The target was an archaeal DUF211 domain-containing protein.

Target sequence: MWIRSRKRLSSNVPIGKAPRSRHPVSDIKRIVLDVLKPHKPSLVDMSLRLSGLKGVDGVNLTLHEVDQETESVKVTIEGTSINYPSVEETLREMGAVIHSVDLVSTGKRLVEDVRTPQDHR

Starting binder sequence: SRRRKRIYREYFRDANKLYDETEAEDDYLYDKDKAKYEERGPAAREELIAKLEKDLRKLDKEMLEELEKLKEELRRKLAQ

Folding the sequences together gives this model.
């Protein structure tokens, strides 16, 4: 349950954490996703949940389009060892759908996009 | 395509409804806990925390189960 806005008289009641990955340390340093989401949870809630994942150093969520039932969001994640299955599962639990994976950077260091003759056309 | 856009729209409509219903039940559980705390006072604190936690975990599980049904339907329709 991502909804945590309620004041609690009894105390803070912990709601289960996102599933922890059991896989070896990932070599993913950056990933960019095109994500479709319901109106809830908010961008703020989603960004905080994603930024709390192990191996993630930071996230950026940019709202591209909002229509009656759907929000289109560009999700950029950078970190030292991003676990993609954990990211996917977290988004899935929030009802989001990953429409596409638009960029993935792996390895010891980030490699910038290099222009080619095709890029100049 | 118009068909794929309609399929996604229906999924998100149903997902939004599920979230609204779950939020309403979440609110009810907290209000009930608040009322019991006001009635029984601080001595009941640990018991009320344990019960609320159990009820919220059950609600979360039920919501995730329903969401999985919606995602399965979405996947099936997109494959047609």
């Amino acid at each position: 349950m991502w909804i945590r806005s309620r004041k609690r008289l009894s105390s803070n009641v912990p709601i289960g954490k996102a599933p922890r990955s059991r896989h070896p340390v990932s070599d993913i340093k950056r990933i960019v996703l095109d994500v479709l989401k319901p109106h809830k949870p908010s961008l703020v809630d989603m960004s905080l949940r994603l930024s709390g994942l192990k191996g993630v150093d930071g996230v950026n969520l940019t709202l591209h389009e909002v229509d009656q039932e759907t929000e289109s969001v560009k999700v950029t994640i950078e970190g030292t060892s991003i676990n993609y299955p954990s990211v996917e599962e977290t988004l899935r639990e929030m009802g989001a759908v990953i429409h596409s994976v638009d960029l993935v950077s792996t390895g010891k260091r980030l490699v910038e996009d290099v222009r080619t003759p095709q890029d100049h056309r | 395509s118009r068909r794929r856009k309609r399929i996604y729209r229906e999924y998100f409509r149903d997902a939004n409804k599920l979230y609204d219903e779950t939020e309403a039940e979440d609110d009810y559980l907290y209000d009930k806990d608040k009322a019991k705390y006001e009635e029984r006072g601080p001595a009941a604190r640990e018991e009320l925390i344990a019960k609320l936690e159990k009820d919220l975990r059950k609600l979360d599980k039920e919501m995730l189960e329903e969401l999985e049904k919606l995602k399965e339907e979405l996947r099936r329709k997109l494959a047609q």

Every structure and outcome described here was computed, and none rests on a binding measurement.

## Mutant 1: Asp60 to methionine

Methionine in place of Asp60, in the binder's second helix, ranked worse than the starting sequence, which remained the working design. Neither binder could be placed on the target with confidence, so no contacts were available to explain the difference.

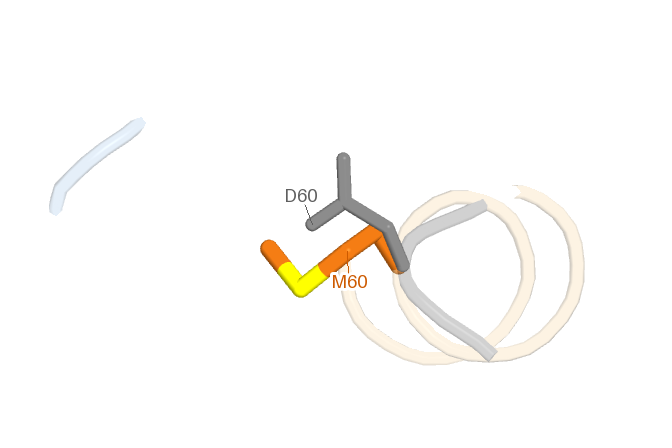
Methionine (orange) in place of Asp60 (gray), with the old binder laid onto the new pose and no target residue (blue in close-ups) near enough to be drawn. In every panel, a dashed line is a polar contact in that particular model; the text follows the consensus of the predictions, so the two can differ.

## Mutant 2: Arg57 to tryptophan

Tryptophan in place of Arg57, also in the second helix, was predicted to be helpful and was carried forward. The previously uncertain complex now took on a defined arrangement, in which the tryptophan just grazed target Arg8. A broad aromatic ring may have suited that neighbourhood better than another positive charge, although so light a contact explained the gain only in part.

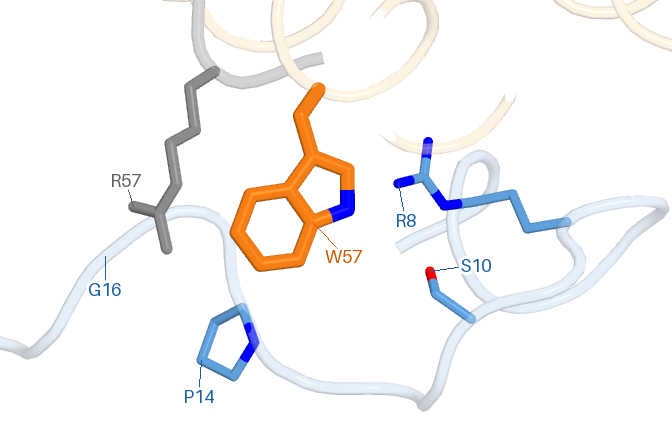
Tryptophan in place of Arg57, shown with target Arg8, Ser10, Pro14 and Gly16.

## Mutant 3: Leu56 to aspartate

With aspartate in place of the adjacent Leu56, the binder ranked far worse than the working design. The leucine had rested against target Arg8, whereas the mutant had no reliable placement. Although aspartate can pair with arginine, the result suggested that nonpolar packing mattered more here. Aspartate is also a poor helix former and may have weakened the binder's fold.

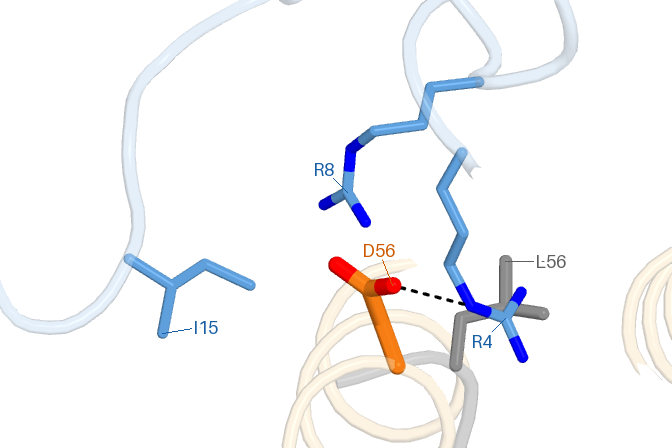
Aspartate in place of Leu56, shown with target Arg4, Arg8 and Ile15.

## Mutant 4: Arg13 to asparagine

The calculation strongly disfavored asparagine in place of Arg13, in the binder's first helix. The arginine had lain against target Glu69, and without it the binder's position became uncertain. A short, neutral amide probably lacked both the reach and the complementary charge that arginine offered this acidic residue.

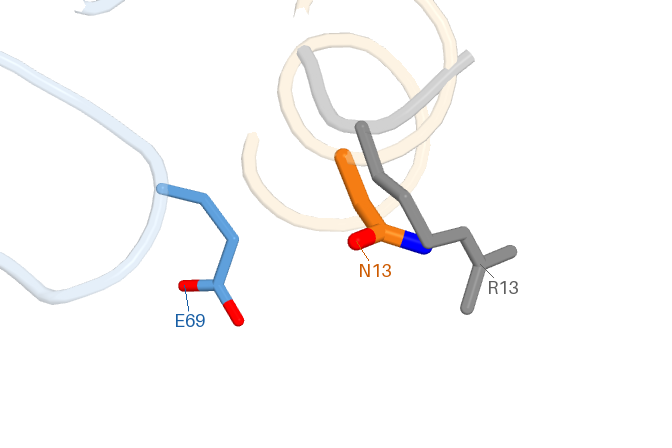
Asparagine in place of Arg13, shown with target Glu69.

## Mutant 5: Asn16 to tyrosine

Tyrosine in place of Asn16, one turn further along the first helix, was predicted to bind far worse. The asparagine had packed against target Pro38 and His39 while hydrogen bonding to the backbone of His39 and Glu69 and to the Glu69 side chain. No dependable complex emerged for the mutant. A compact amide can both donate and accept hydrogen bonds, and the bulky ring presumably could not reproduce that fit between the target's loops.

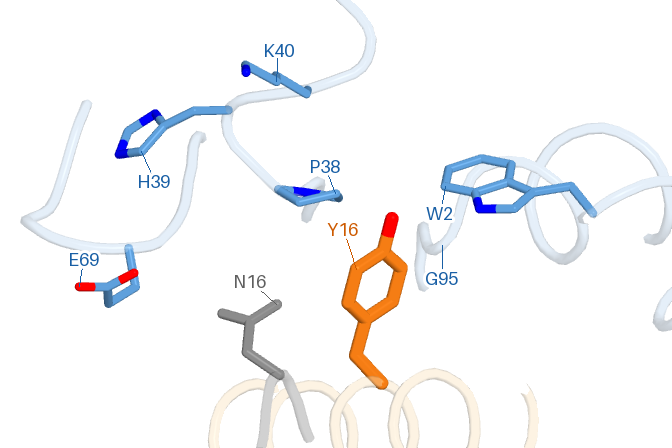
Tyrosine in place of Asn16, shown with target residues including Pro38, His39, Lys40 and Glu69.

## Mutant 6: Arg75 to glutamate

Glutamate in place of Arg75, near the end of the second helix, was far superior by the score and joined Trp57 in the working design. The binder's arginine had stood close to the like charge of target Arg92, whereas the glutamate formed a salt bridge with it. The binder also shifted, bringing its Lys34 against target Trp2. Turning a repulsion into an attraction was the likeliest source of the gain.

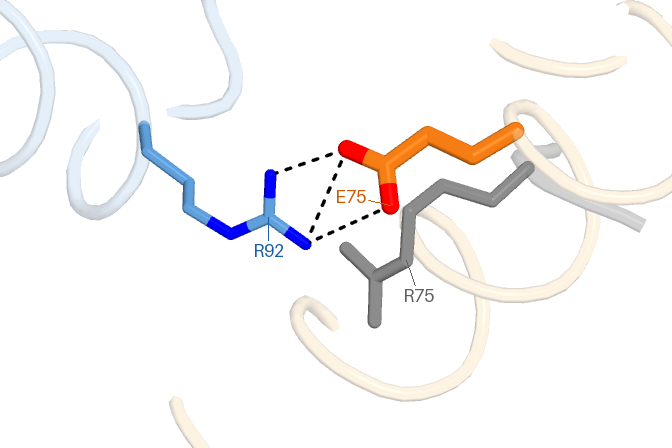
Glutamate in place of Arg75, shown with target Arg92.

## Mutant 7: Asn16 to leucine

Leucine in place of Asn16, in the first helix, ranked far worse than the updated working design. The asparagine had still met target Pro38 and hydrogen bonded to His39 and Glu69, but the mutant could not be positioned reliably. Leucine is close to asparagine in size and has no polar side-chain atoms, so lost hydrogen bonding offered a better common explanation than bulk for this result and that of tyrosine.

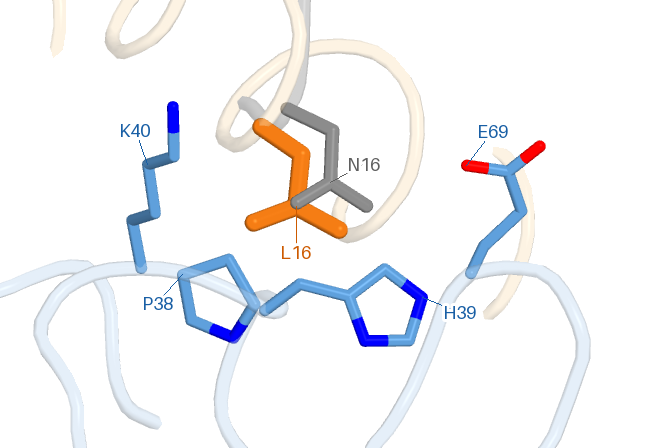
Leucine in place of Asn16, laid onto the earlier design's pose, with target Pro38, His39, Lys40 and Glu69.

## Mutant 8: Asp60 to phenylalanine

Phenylalanine in place of Asp60, in the second helix, was predicted to be very harmful. The aspartate had lacked a consistent partner, while the new ring lay against target Trp2. The binder moved, however: its Tyr8 reached target Leu36, its Lys34 left Trp2, and its Lys71 lost a hydrogen bond to the backbone of target Arg92. This rearrangement may have cost more than the new packing supplied. Together with the methionine result, it suggested that a large nonpolar side chain did not suit this position.

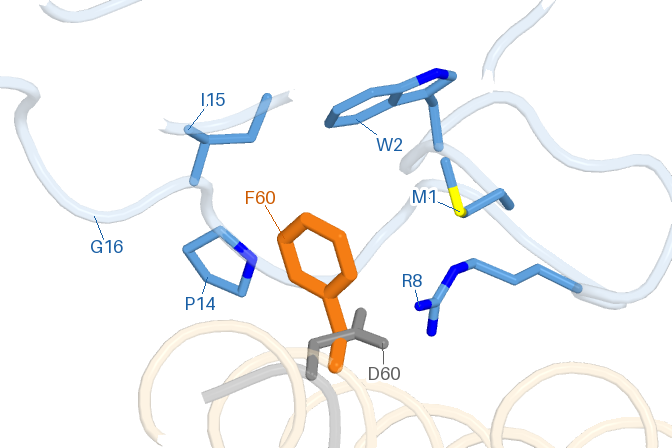
Phenylalanine in place of Asp60, shown with target residues including Met1, Trp2 and Arg8.

## Mutant 9: Glu75 to lysine

The mutant with lysine in place of Glu75 was inferior by the score, and glutamate was retained. The salt bridge from the second helix to target Arg92 disappeared, and the lysine found no lasting contact. Both basic residues examined here thus ranked below glutamate, consistent with a preference for negative charge opposite the target's arginine.

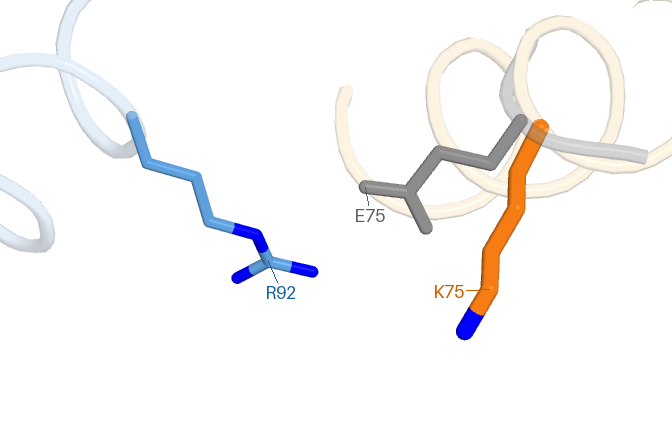
Lysine in place of Glu75, shown with target Arg92.

## Mutant 10: Tyr37 to histidine

Histidine in place of Tyr37, in the first helix, was heavily disfavored by the calculation. The tyrosine had only brushed target Met1, yet the mutant had no well-defined position on the target. That marginal contact did not account for so large an effect.

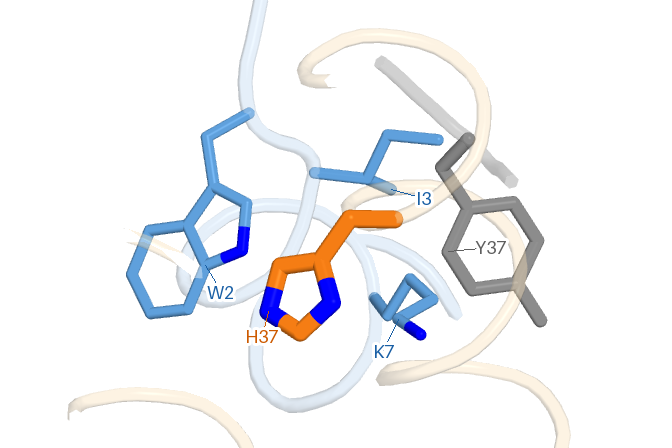
Histidine in place of Tyr37, laid onto the earlier design's pose, with target Trp2, Ile3 and Lys7.

## Mutant 11: Tyr30 to asparagine

With asparagine in place of Tyr30, in the first helix, the binder was predicted to bind much worse. The tyrosine had packed against target Arg4 and hydrogen bonded to the backbone of target Ser5. The asparagine made no persistent contact, and the binder adopted a different pose. Although capable of hydrogen bonding, it was probably too short to span the same distance and offered little surface for packing.

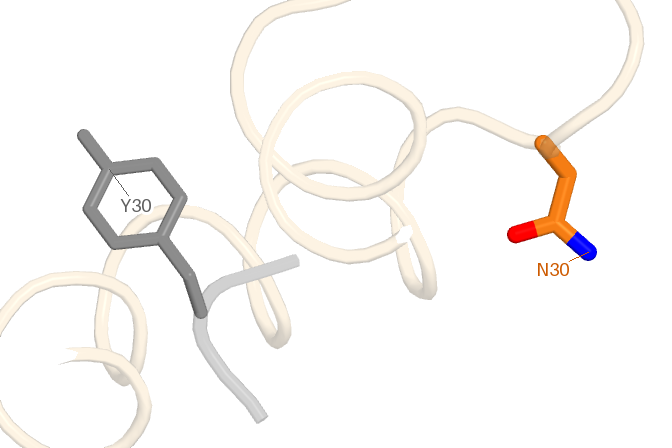
Asparagine in place of Tyr30, with the old binder laid onto the new pose and no target residue near enough to be drawn.

## Mutant 12: Tyr30 to aspartate

Aspartate in place of Tyr30 also ranked far worse than the working design. Where the tyrosine had engaged target Arg4 and Ser5, this mutant gave no trustworthy arrangement at all. A negative charge near the target's arginine apparently could not stand in for the ring, and both substitutions pointed to the value of tyrosine's length and packing surface.

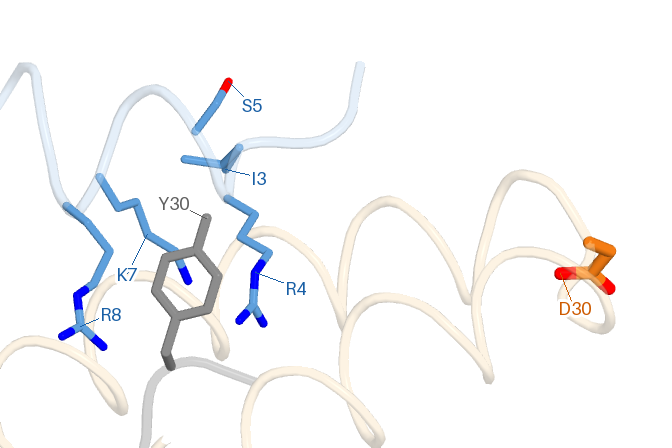
Aspartate in place of Tyr30, laid onto the earlier design's pose, with target Ile3, Arg4, Ser5, Lys7 and Arg8.

## Mutant 13: Glu23 to leucine

Leucine in place of Glu23, midway along the first helix, was far inferior by the score. A salt bridge with target Lys40 gave way to glancing contacts with that lysine and target Arg4. As the binder shifted, its Tyr8 met target Leu36, but its Tyr30, Lys34 and Lys71 lost interactions with target Arg4, Trp2 and Arg92, respectively. The charge pair therefore seemed to help hold the wider interface in register.

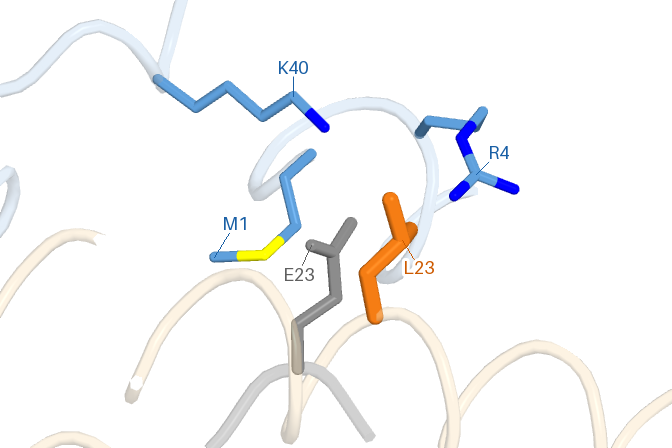
Leucine in place of Glu23, shown with target Met1, Arg4 and Lys40.

## Mutant 14: Met63 to tyrosine

Tyrosine in place of Met63, in the second helix, was favored by the calculation and entered the working design. The methionine had made no regular contact, and the tyrosine only skimmed target Glu93. Elsewhere, binder Tyr8 and Leu67 settled against target Leu36 and Glu93, respectively, while binder Tyr19 gave up its packing with target Pro38 and its hydrogen bond to the backbone of target Met94. The benefit may have come from this redistribution as much as from the ring's own contact.

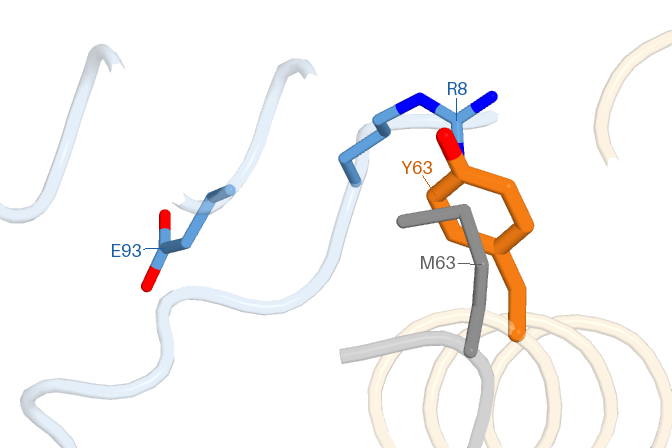
Tyrosine in place of Met63, shown with target Arg8 and Glu93.

## Mutant 15: Lys71 to leucine

With leucine in place of Lys71, in the second helix, the binder was predicted to bind better, and the substitution was kept. The lysine had packed against target Arg92 and Gly95 and hydrogen bonded to the backbone of Ala96, but it had also held a positive charge near Arg92. Leucine preserved the packing with Arg92 without that repulsion, which plausibly outweighed the lost hydrogen bond.

An accompanying shift may also have contributed. Binder Tyr19, Thr22 and Asp26 gathered around target Trp2 as binder Tyr37 left it. Binder Asp27 lost its salt bridge with target Arg4, and binder Tyr30 parted from target Ile3.

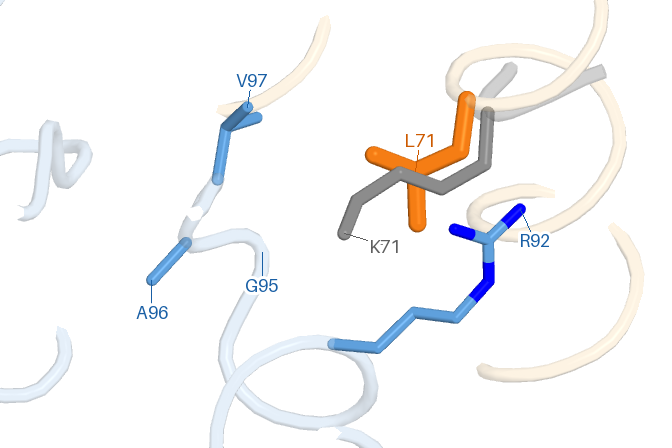
Leucine in place of Lys71, shown with target Arg92, Gly95, Ala96 and Val97.

## Mutant 16: Tyr63 to isoleucine

Isoleucine in place of Tyr63 ranked worse and was not retained. In the working design, this second-helix tyrosine had come to lie against target Trp2, whereas isoleucine had no stable partner. The binder moved, and its Tyr19, Thr22 and Asp26 also left Trp2, although Tyr19 regained target Pro38 and Met94, and binder Asp27 paired again with target Arg4. Since tyrosine outranked both methionine and isoleucine, a long aromatic side chain appeared to suit this position.

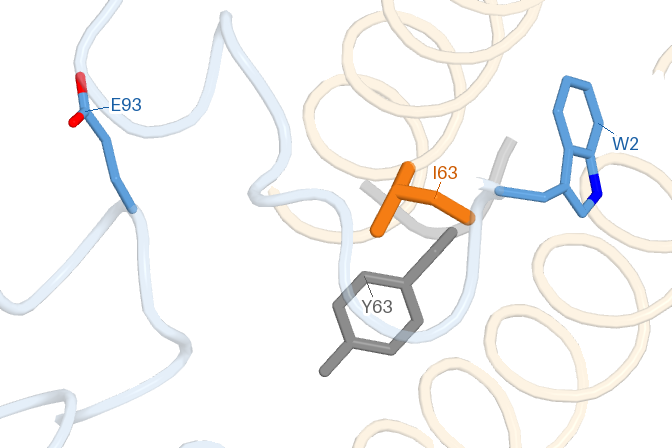
Isoleucine in place of Tyr63, shown with target Trp2 and Glu93.

## Mutant 17: Asn16 to methionine

Methionine in place of Asn16, in the first helix, was predicted to be harmful. It lay against target His39 and Lys40, but lacked the asparagine's contact with Pro38 and its hydrogen bonds to His39 and Glu69. Binder Arg9 replaced Arg13 against target Glu69, while binder Phe12 and Thr22 lost target Val97 and Trp2, respectively. The penalty was milder than with tyrosine or leucine, perhaps owing to methionine's flexibility or to the changed working design, but packing again seemed a poor replacement for the amide's hydrogen bonds.

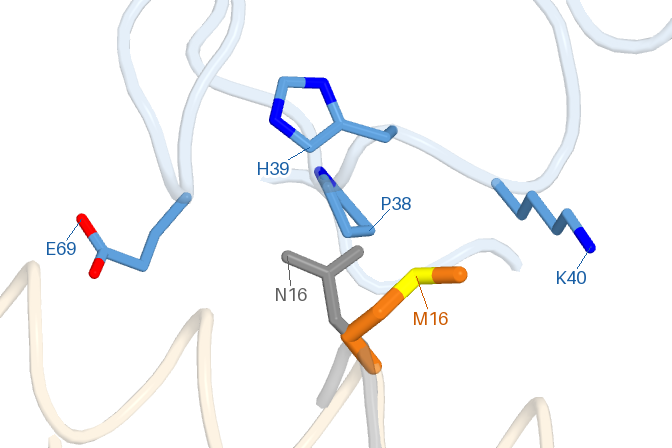
Methionine in place of Asn16, shown with target Pro38, His39, Lys40 and Glu69.

## The resulting design and the target's preferences

The best design overall carried tryptophan in place of Arg57, tyrosine in place of Met63, leucine in place of Lys71 and glutamate in place of Arg75, all in the second helix. It ranked far better than the start, and its interface was predicted with confidence.

Final binder sequence: SRRRKRIYREYFRDANKLYDETEAEDDYLYDKDKAKYEERGPAAREELIAKLEKDLWKLDKEYLEELEKLLEELERKLAQ

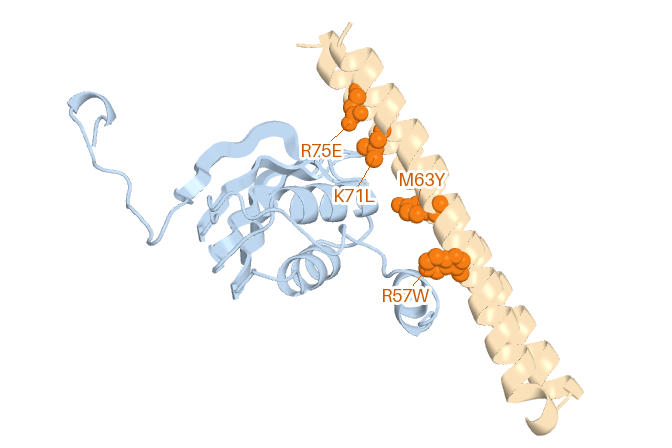
The whole final complex, with the target in pale blue, the binder in pale orange and the side chains that differ from the start as orange spheres.

Along the binder's first helix, the predictions favored a close polar match to the target's loops: asparagine at position 16 to hydrogen bond with target His39 and Glu69, arginine at 13 against Glu69, and glutamate at 23 to pair with target Lys40. Beside these, binder Phe12 packed into a patch formed by target Leu36, Lys37, Pro38, Glu69, Thr70 and Val97, binder Tyr8 met Leu36, and binder Tyr11 hydrogen bonded to the backbone of target Gly95, although these aromatic residues were never varied. Tyrosine was also preferred at binder positions 30 and 37 when they were tested, though neither belonged to the final interface.

Along the second helix, the predictions favored acidic or nonpolar side chains opposite the target's arginines. Binder Glu68 and Glu75 formed salt bridges with target Arg92 while Leu71 packed against it, and binder Glu53 paired with target Arg8. Binder Leu64 and Leu67 covered target Glu93. Aromatic residues were preferred at position 57, against target Leu9, and at 63, which joined binder Tyr19, Thr22, Asp26 and Asp60 around target Trp2. The predictions argued against positive charge at binder positions 57, 71 and 75, aspartate at 56, large nonpolar residues at 60, short side chains at 13 and 30, and any exchange of the polar interactions at 16 and 23 for hydrophobic bulk.